# Side-chain replacements in a minibinder against an Acidovorax protein

The target is a PEP-CTERM protein-sorting domain-containing protein from Acidovorax.

Target sequence: MQKHLALLALAIFVHAGAWAATYTFTGPIYASPLDYTAPCSAGTCANFSTAMRQTGHFTTNQPLPANQSSLDITPYLTSYDFNDGVTSYSMTGANTLLAKANVSTDAAGQIVDTDLVFQRWQTASHGAGDRLSYMSVNFASYFNRPCVSLSSPDICNTFADDGATSHAFAHGSGGWTSDIPAPGGAQSVPVDNPFALLLTATGLLGLALRGRRKLLLKK

Starting minibinder: MKIKLSYIDDDGDLVEVTALDYWVEDLDDNTIRIRMMGEVKKNGKTVFVLVQIIIDGDKITIKNMELDN

A model of the two together, with the target as the first chain:
């Protein structure tokens, strides 16, 4: 009984991190020039500085497939939360859309390129003439502009300048990290030495037994 | 300082991009990537665009990320 429970617990423990994945982005700091902090006659003013950067993460129901070129990750997504330094773009955020969600992965399933675009409309209407915040990860950029035309419902494709515009732009590329296993060593099993595995299992059993003995002796 | 890029698109139309800002990035394997935030004149209209230019040896690829719809 205890031997099978210990082996089952260890097997569950070993496989616990293999099903869902989190990918985390850190962008480069914004470069000058930065445009518009205040006042704005229309739309959202953004107060960007050269201490700010894009950050964010998304989660998937399984690790993204390896060796992908411009994979649409929408079927895998369970959540996203990004920030341009001022405005947040989350999966449940009002008037917020993930307009492009393409990801390239290497042989280890790590992100090597993206086309991630977030749009957050400033109005309940999402059409020509309405203003939105636009965040592009692979362009390391943010801008706030009126929409001229849409490529599909709720997604603006063409933008105008109306003198109340703001933007931030970084000179460089960001970096991605993930919680999926790294190549070049221990892979899906945290312990590949049978002796080390035996010590780990013995240790867990020993702690449980010691706990019971101490309770019985402290009478 | 403003930088201009002019090229002929797939339809044979002259596209002129005036950069508001840009940066140059050396990628692995001797590839240069230029990304810019700019304005383009198309059919008498001025619109805001993000443009990527890839230089890989003798090959130059220009992609307008905002006009590819």

All structures and outcomes here are computed predictions, untested by experiment.

## Trial 1: E39T and V47I

The thing to know about E39T with V47I is that the pair greatly strengthens the predicted interaction. E39, on the binder's third strand, holds a negative charge close to the target's D161, whereas neutral T39 rests against that aspartate. On the fourth strand, I47 keeps valine's contact with target T158, and binder T46 and F48 now reach D161, through a backbone hydrogen bond and packing respectively. Relief of charge repulsion is the likeliest explanation, although neither replacement is tested alone. This variant becomes the parent, on which further replacements are made.

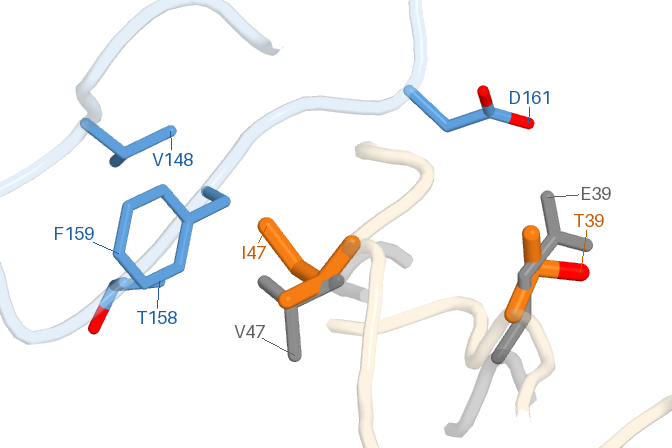
V47I and E39T, with old side chains in gray, new ones in orange, and target V148, T158, F159 and D161 in blue. In every panel, a dashed line is a polar contact in that particular model; the text goes by what most predictions agree on, which may be fewer bonds.

## Trial 2: E66D and N69E

The E66D and N69E variant shows essentially unchanged predicted binding. Both positions lie in the binder's C-terminal loop and only graze the target. In a shifted pose, D66 hydrogen-bonds to target Y134 and binder W23 reaches target S173, while E69 finds no lasting partner. The new contacts bring no evident benefit, and the parent stays.

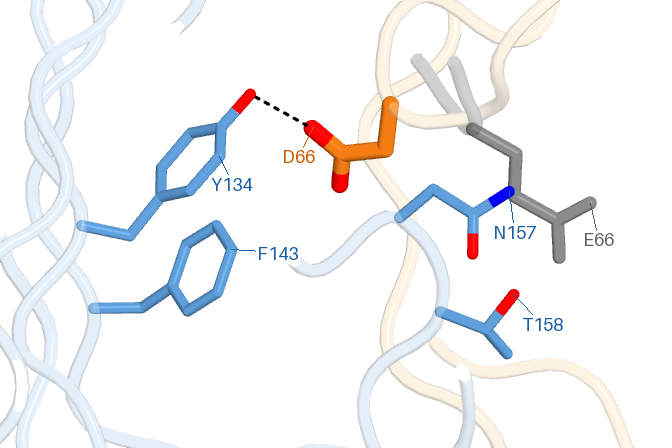
E66D beside target Y134, F143, N157 and T158.

## Trial 3: I47Y and E66T

The reading on I47Y with E66T is a probable gain in predicted affinity. The larger Y47 spans target V148 as well as T158. T66 settles against target F143 and F159, where glutamate only brushed N157 and T158. As the binder shifts, its W23 meets target S173 and its M65 backbone bonds to target K100, though its R35 gives up a hydrogen bond to target N138. Better coverage of nonpolar surface may explain the gain, which cannot be assigned to either replacement. Both are carried forward.

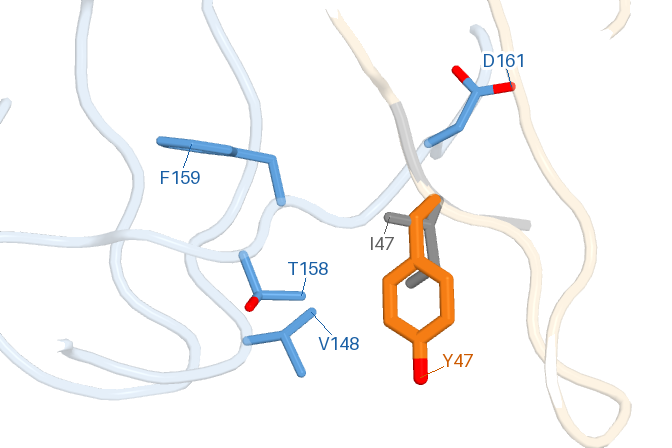
I47Y with target V148, T158, F159 and D161, the old binder laid onto the new pose.

## Trial 4: D26W

If D26W is made, binding is expected to be comparable. Neither aspartate nor tryptophan at this second-strand position holds a contact with the target, so the large ring apparently has nothing to bury itself against. The pose moves and binder T66 picks up target Y134, but the parent is retained.

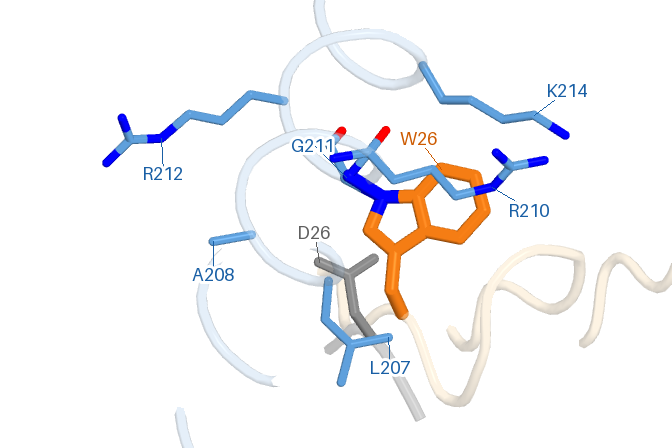
D26W with target L207, A208, R210, G211, R212 and K214.

## Trial 5: R35D and F48G

The main point about R35D with F48G is that it severely weakens the modelled interaction. In the parent, R35 lies against target N138 and F139 and bonds to the N138 backbone. F48 sits among target F143, R145, D161 and H167, its backbone paired with that of F159. The variant cannot be placed reliably on the target. Glycine removes the ring and favors strands poorly, while aspartate shortens the side chain and reverses its charge, so either could be responsible. Neither is kept.

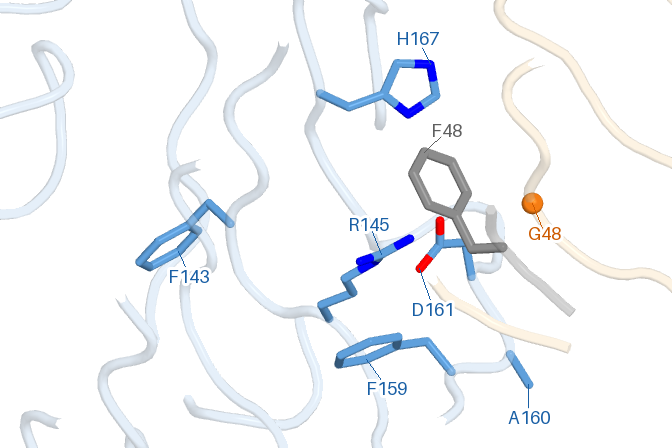
F48G among target F143, R145, F159, A160, D161 and H167.

## Trial 6: N30D and T66K

The variant carrying N30D and T66K shows about the same computed binding as the parent. Loop position 30 engages nothing on the target in either form. K66 trades threonine's packing for a backbone hydrogen bond to target T158, and binder M65 moves from target K100 and F139 to Y134 and F143. The loop seems able to make up for lost contacts by rearranging. The parent stands.

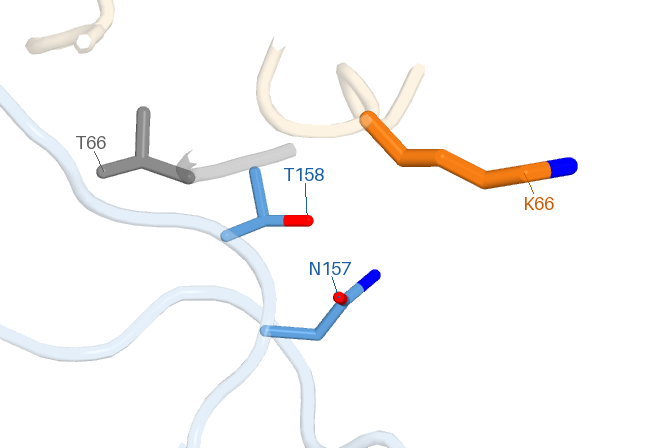
T66K with target N157 and T158, the old binder superimposed on the new pose.

## Trial 7: I32M and F48D

For I32M with F48D, the forecast is a large loss of affinity. No dependable bound arrangement emerges. I32, on the third strand, has no stable target contact in the parent, so suspicion falls on F48D, which removes the ring and would put a negative charge near target D161. An effect of M32 on the binder's fold cannot be excluded. Both are discarded.

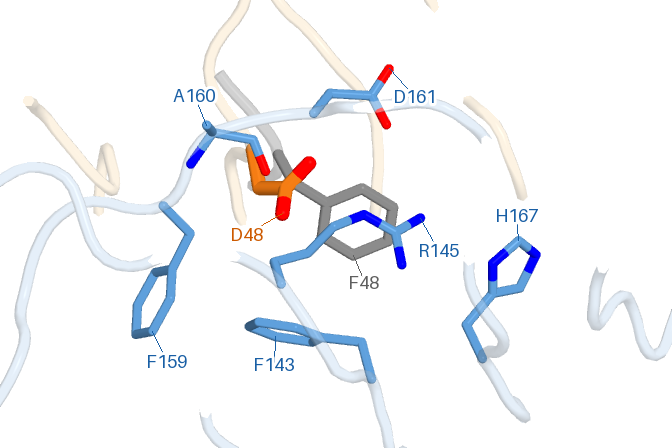
F48D with target F143, R145, F159, A160, D161 and H167, the variant laid onto the earlier pose.

## Trial 8: D21I and R35K

If D21I and R35K are made, predicted binding is far poorer. D21, on the second strand, touches target F169 and H171 and hydrogen-bonds to the histidine. Isoleucine's side chain cannot form that bond, and it loses the packing too. K35 bonds to target S173 and the backbones of N138 and G172, but lacks arginine's packing against N138 and F139.

In the altered pose, binder Y22 gains target F169, but binder W23 leaves F169 and S173, and binder L50 leaves target Y134. Added hydrogen bonds apparently do not repay the disturbed fit, whichever replacement causes it. The parent is kept.

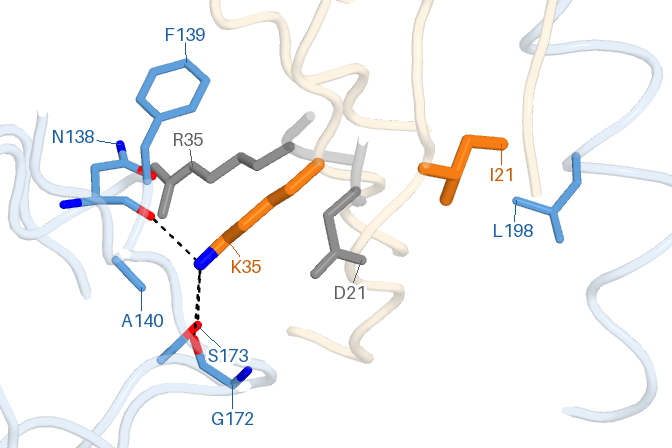
R35K and D21I with target N138, F139, A140, G172, S173 and L198, the old binder laid onto the new pose.

## Trial 9: V24L and I32L

What matters about V24L with I32L is that it leaves the predicted interaction much as it was. These positions, on the second and third strands, make no persistent target contact before or after, although the pose shifts. Such conservative hydrophobic exchanges presumably leave the binding face intact. Neither is adopted.

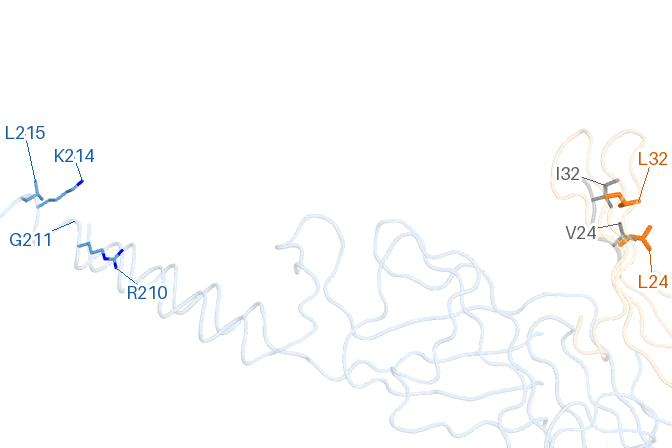
V24L and I32L with target R210, G211, K214 and L215.

## Trial 10: W23N and T66W

The W23N and T66W variant shows much poorer modelled binding. The parent's W23, on the second strand, lies across target F169, H171, G172 and S173, a surface that asparagine is probably too small to cover. Tryptophan at 66 might also crowd the spot where threonine meets target F143 and F159. With no trustworthy pose and both changes made together, the causes cannot be separated. The parent remains.

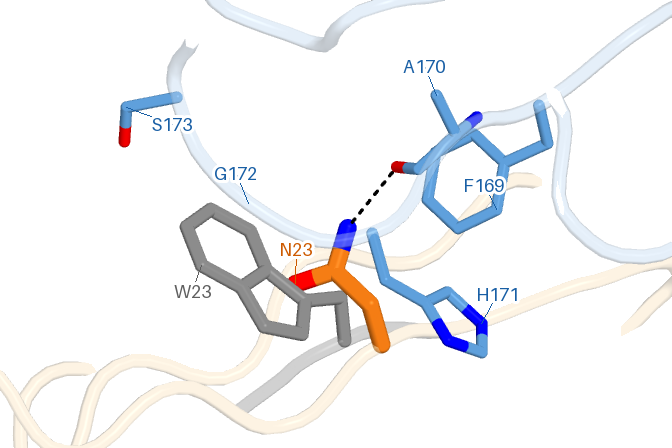
W23N beside target F169, A170, H171, G172 and S173.

## Trial 11: W23H and D29W

The reading on W23H with D29W is probably no real difference in predicted affinity. In a shifted pose, H23 still covers target F169, H171 and G172, losing S173 but hydrogen-bonding to the G172 backbone. Loop position 29 stays unengaged. Set beside the previous trial, this suggests that a flat aromatic ring matters more at 23 than tryptophan's full size. The parent is unchanged.

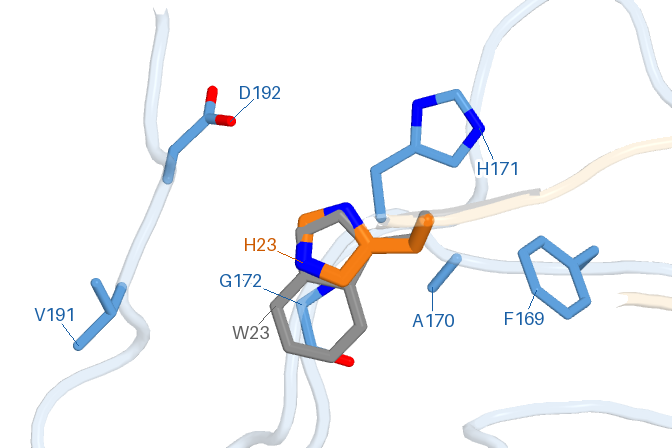
W23H with target F169, A170, H171, G172, V191 and D192, the old binder superimposed on the new pose.

## Trial 12: K4Q and F48K

With K4Q and F48K in place, binding is expected to be far poorer. The variant's position on the target is uncertain. K4, on the first strand, has no regular target partner in the parent, which points to F48K. Lysine might seem a match for target D161, but it would also lie near R145 and offers no ring to F143 or H167. The pair is dropped.

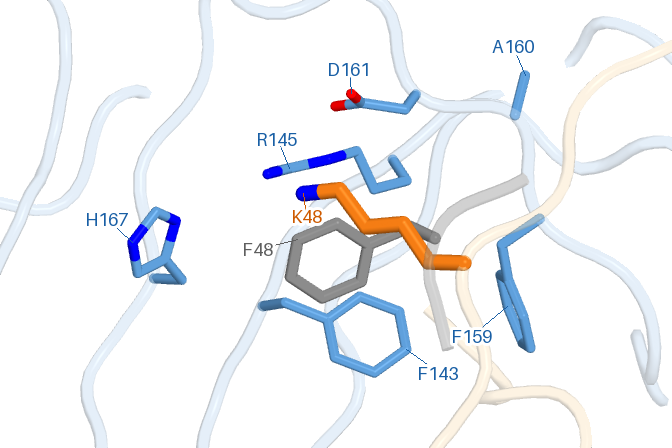
F48K with target F143, R145, F159, A160, D161 and H167, the variant laid onto the earlier pose.

## Trial 13: I32Y

The thing to know about I32Y is that it leaves the computed interaction about as strong. Tyrosine, like isoleucine, finds no lasting hold on the target. The pose shifts and binder W23 slips off target S173, which suggests that this contact is dispensable. The parent keeps I32.

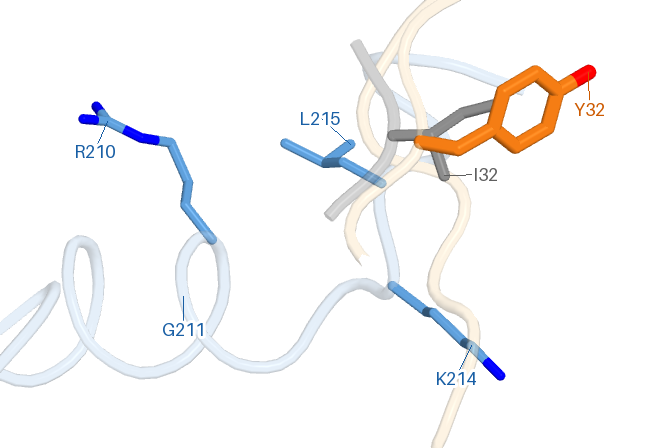
I32Y with target R210, G211, K214 and L215.

## Trial 14: L67R

The L67R variant shows better predicted binding. Local contacts do not explain this: L67, in the C-terminal loop, rests on target T158, whereas R67 only skims N157 and T158. The benefit may be indirect, since the binder shifts so that its R35 hydrogen-bonds to target S173 and its T46 lies against target D161. This variant becomes the parent.

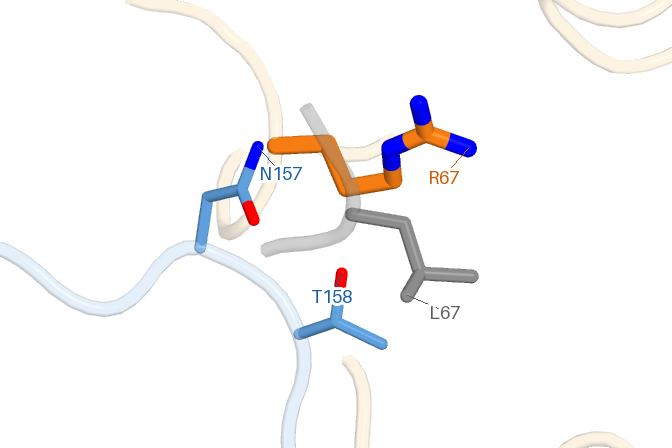
L67R beside target N157 and T158.

## Trial 15: D29L and F48Y

For D29L with F48Y, the forecast is little or no change in affinity. Position 29 again holds no target contact. Y48 reproduces phenylalanine's packing with target F143, R145, D161 and H167 and its backbone bond to F159. The shared ring seems to be what counts, with no evident gain from the hydroxyl. Neither replacement is carried forward.

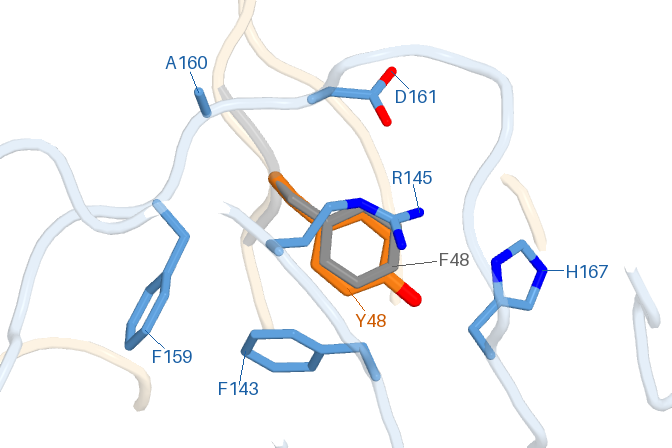
F48Y among target F143, R145, F159, A160, D161 and H167.

## Trial 16: N69S

If N69S is made, predicted binding is comparable. The binder's terminal asparagine only brushes target K100, and serine has no settled contact, so there is presumably little to lose. The parent stays.

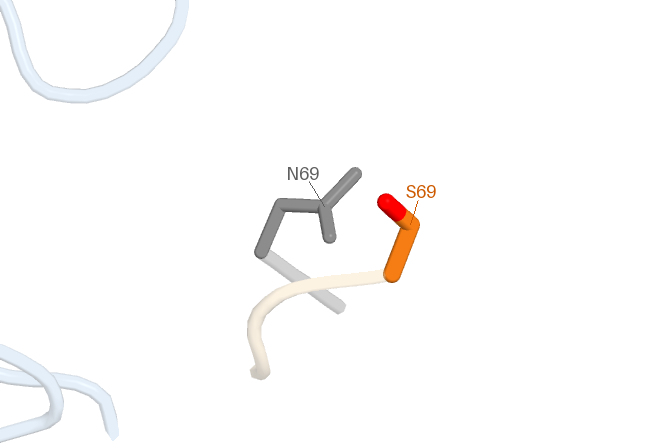
N69S, with no target residue near enough to be drawn.

## What the target wants from a binder

The best design overall comes from trial 14. It differs from the start by E39T, V47Y, E66T and L67R, and is predicted to bind far better.

Its sequence: MKIKLSYIDDDGDLVEVTALDYWVEDLDDNTIRIRMMGTVKKNGKTYFVLVQIIIDGDKITIKNMTRDN

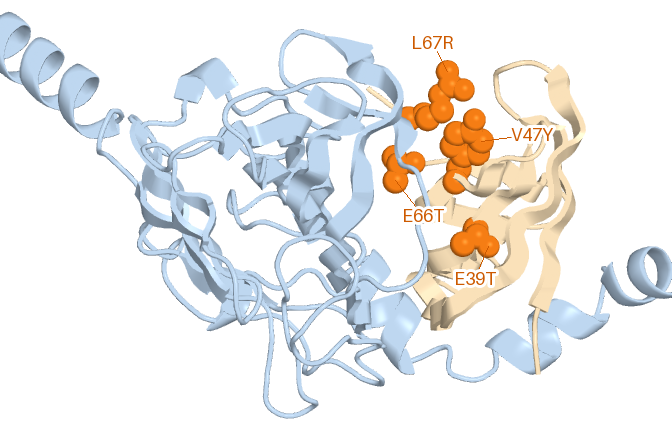
The whole final complex, with the target in pale blue, the binder in pale orange and side chains that differ from the start as orange spheres.

The predictions favor a binder whose fourth strand pairs, through T46 and F48, with the backbone of target D161 and F159. Position 48 appears to need an aromatic ring, either phenylalanine or tyrosine. Every variant with glycine, aspartate or lysine there fares far worse, though each carries a second replacement. Nearby, the favored designs put neutral threonine at 39, avoiding an acid beside target D161, and tyrosine at 47 over target V148 and T158.

Across the sheet, target F169 and H171 are best met by a ring at binder position 23, tryptophan or histidine, with D21 as a hydrogen-bond partner. Binder R35 covers target N138 and F139, and both variants that replace it do badly, again alongside other changes. Binder M37 and L50 add nonpolar contact with the target's aromatic residues but are never varied.

The binder's C-terminal loop is more permissive: several polar side chains serve at 66 and 69, and arginine is favored over leucine at 67. Replacements at 24, 26, 29, 30 and 32 bring no predicted gain. Above all, the predictions favor keeping the rings at 23 and 48, preserving D21 and R35, and holding negative charge away from the target's D161.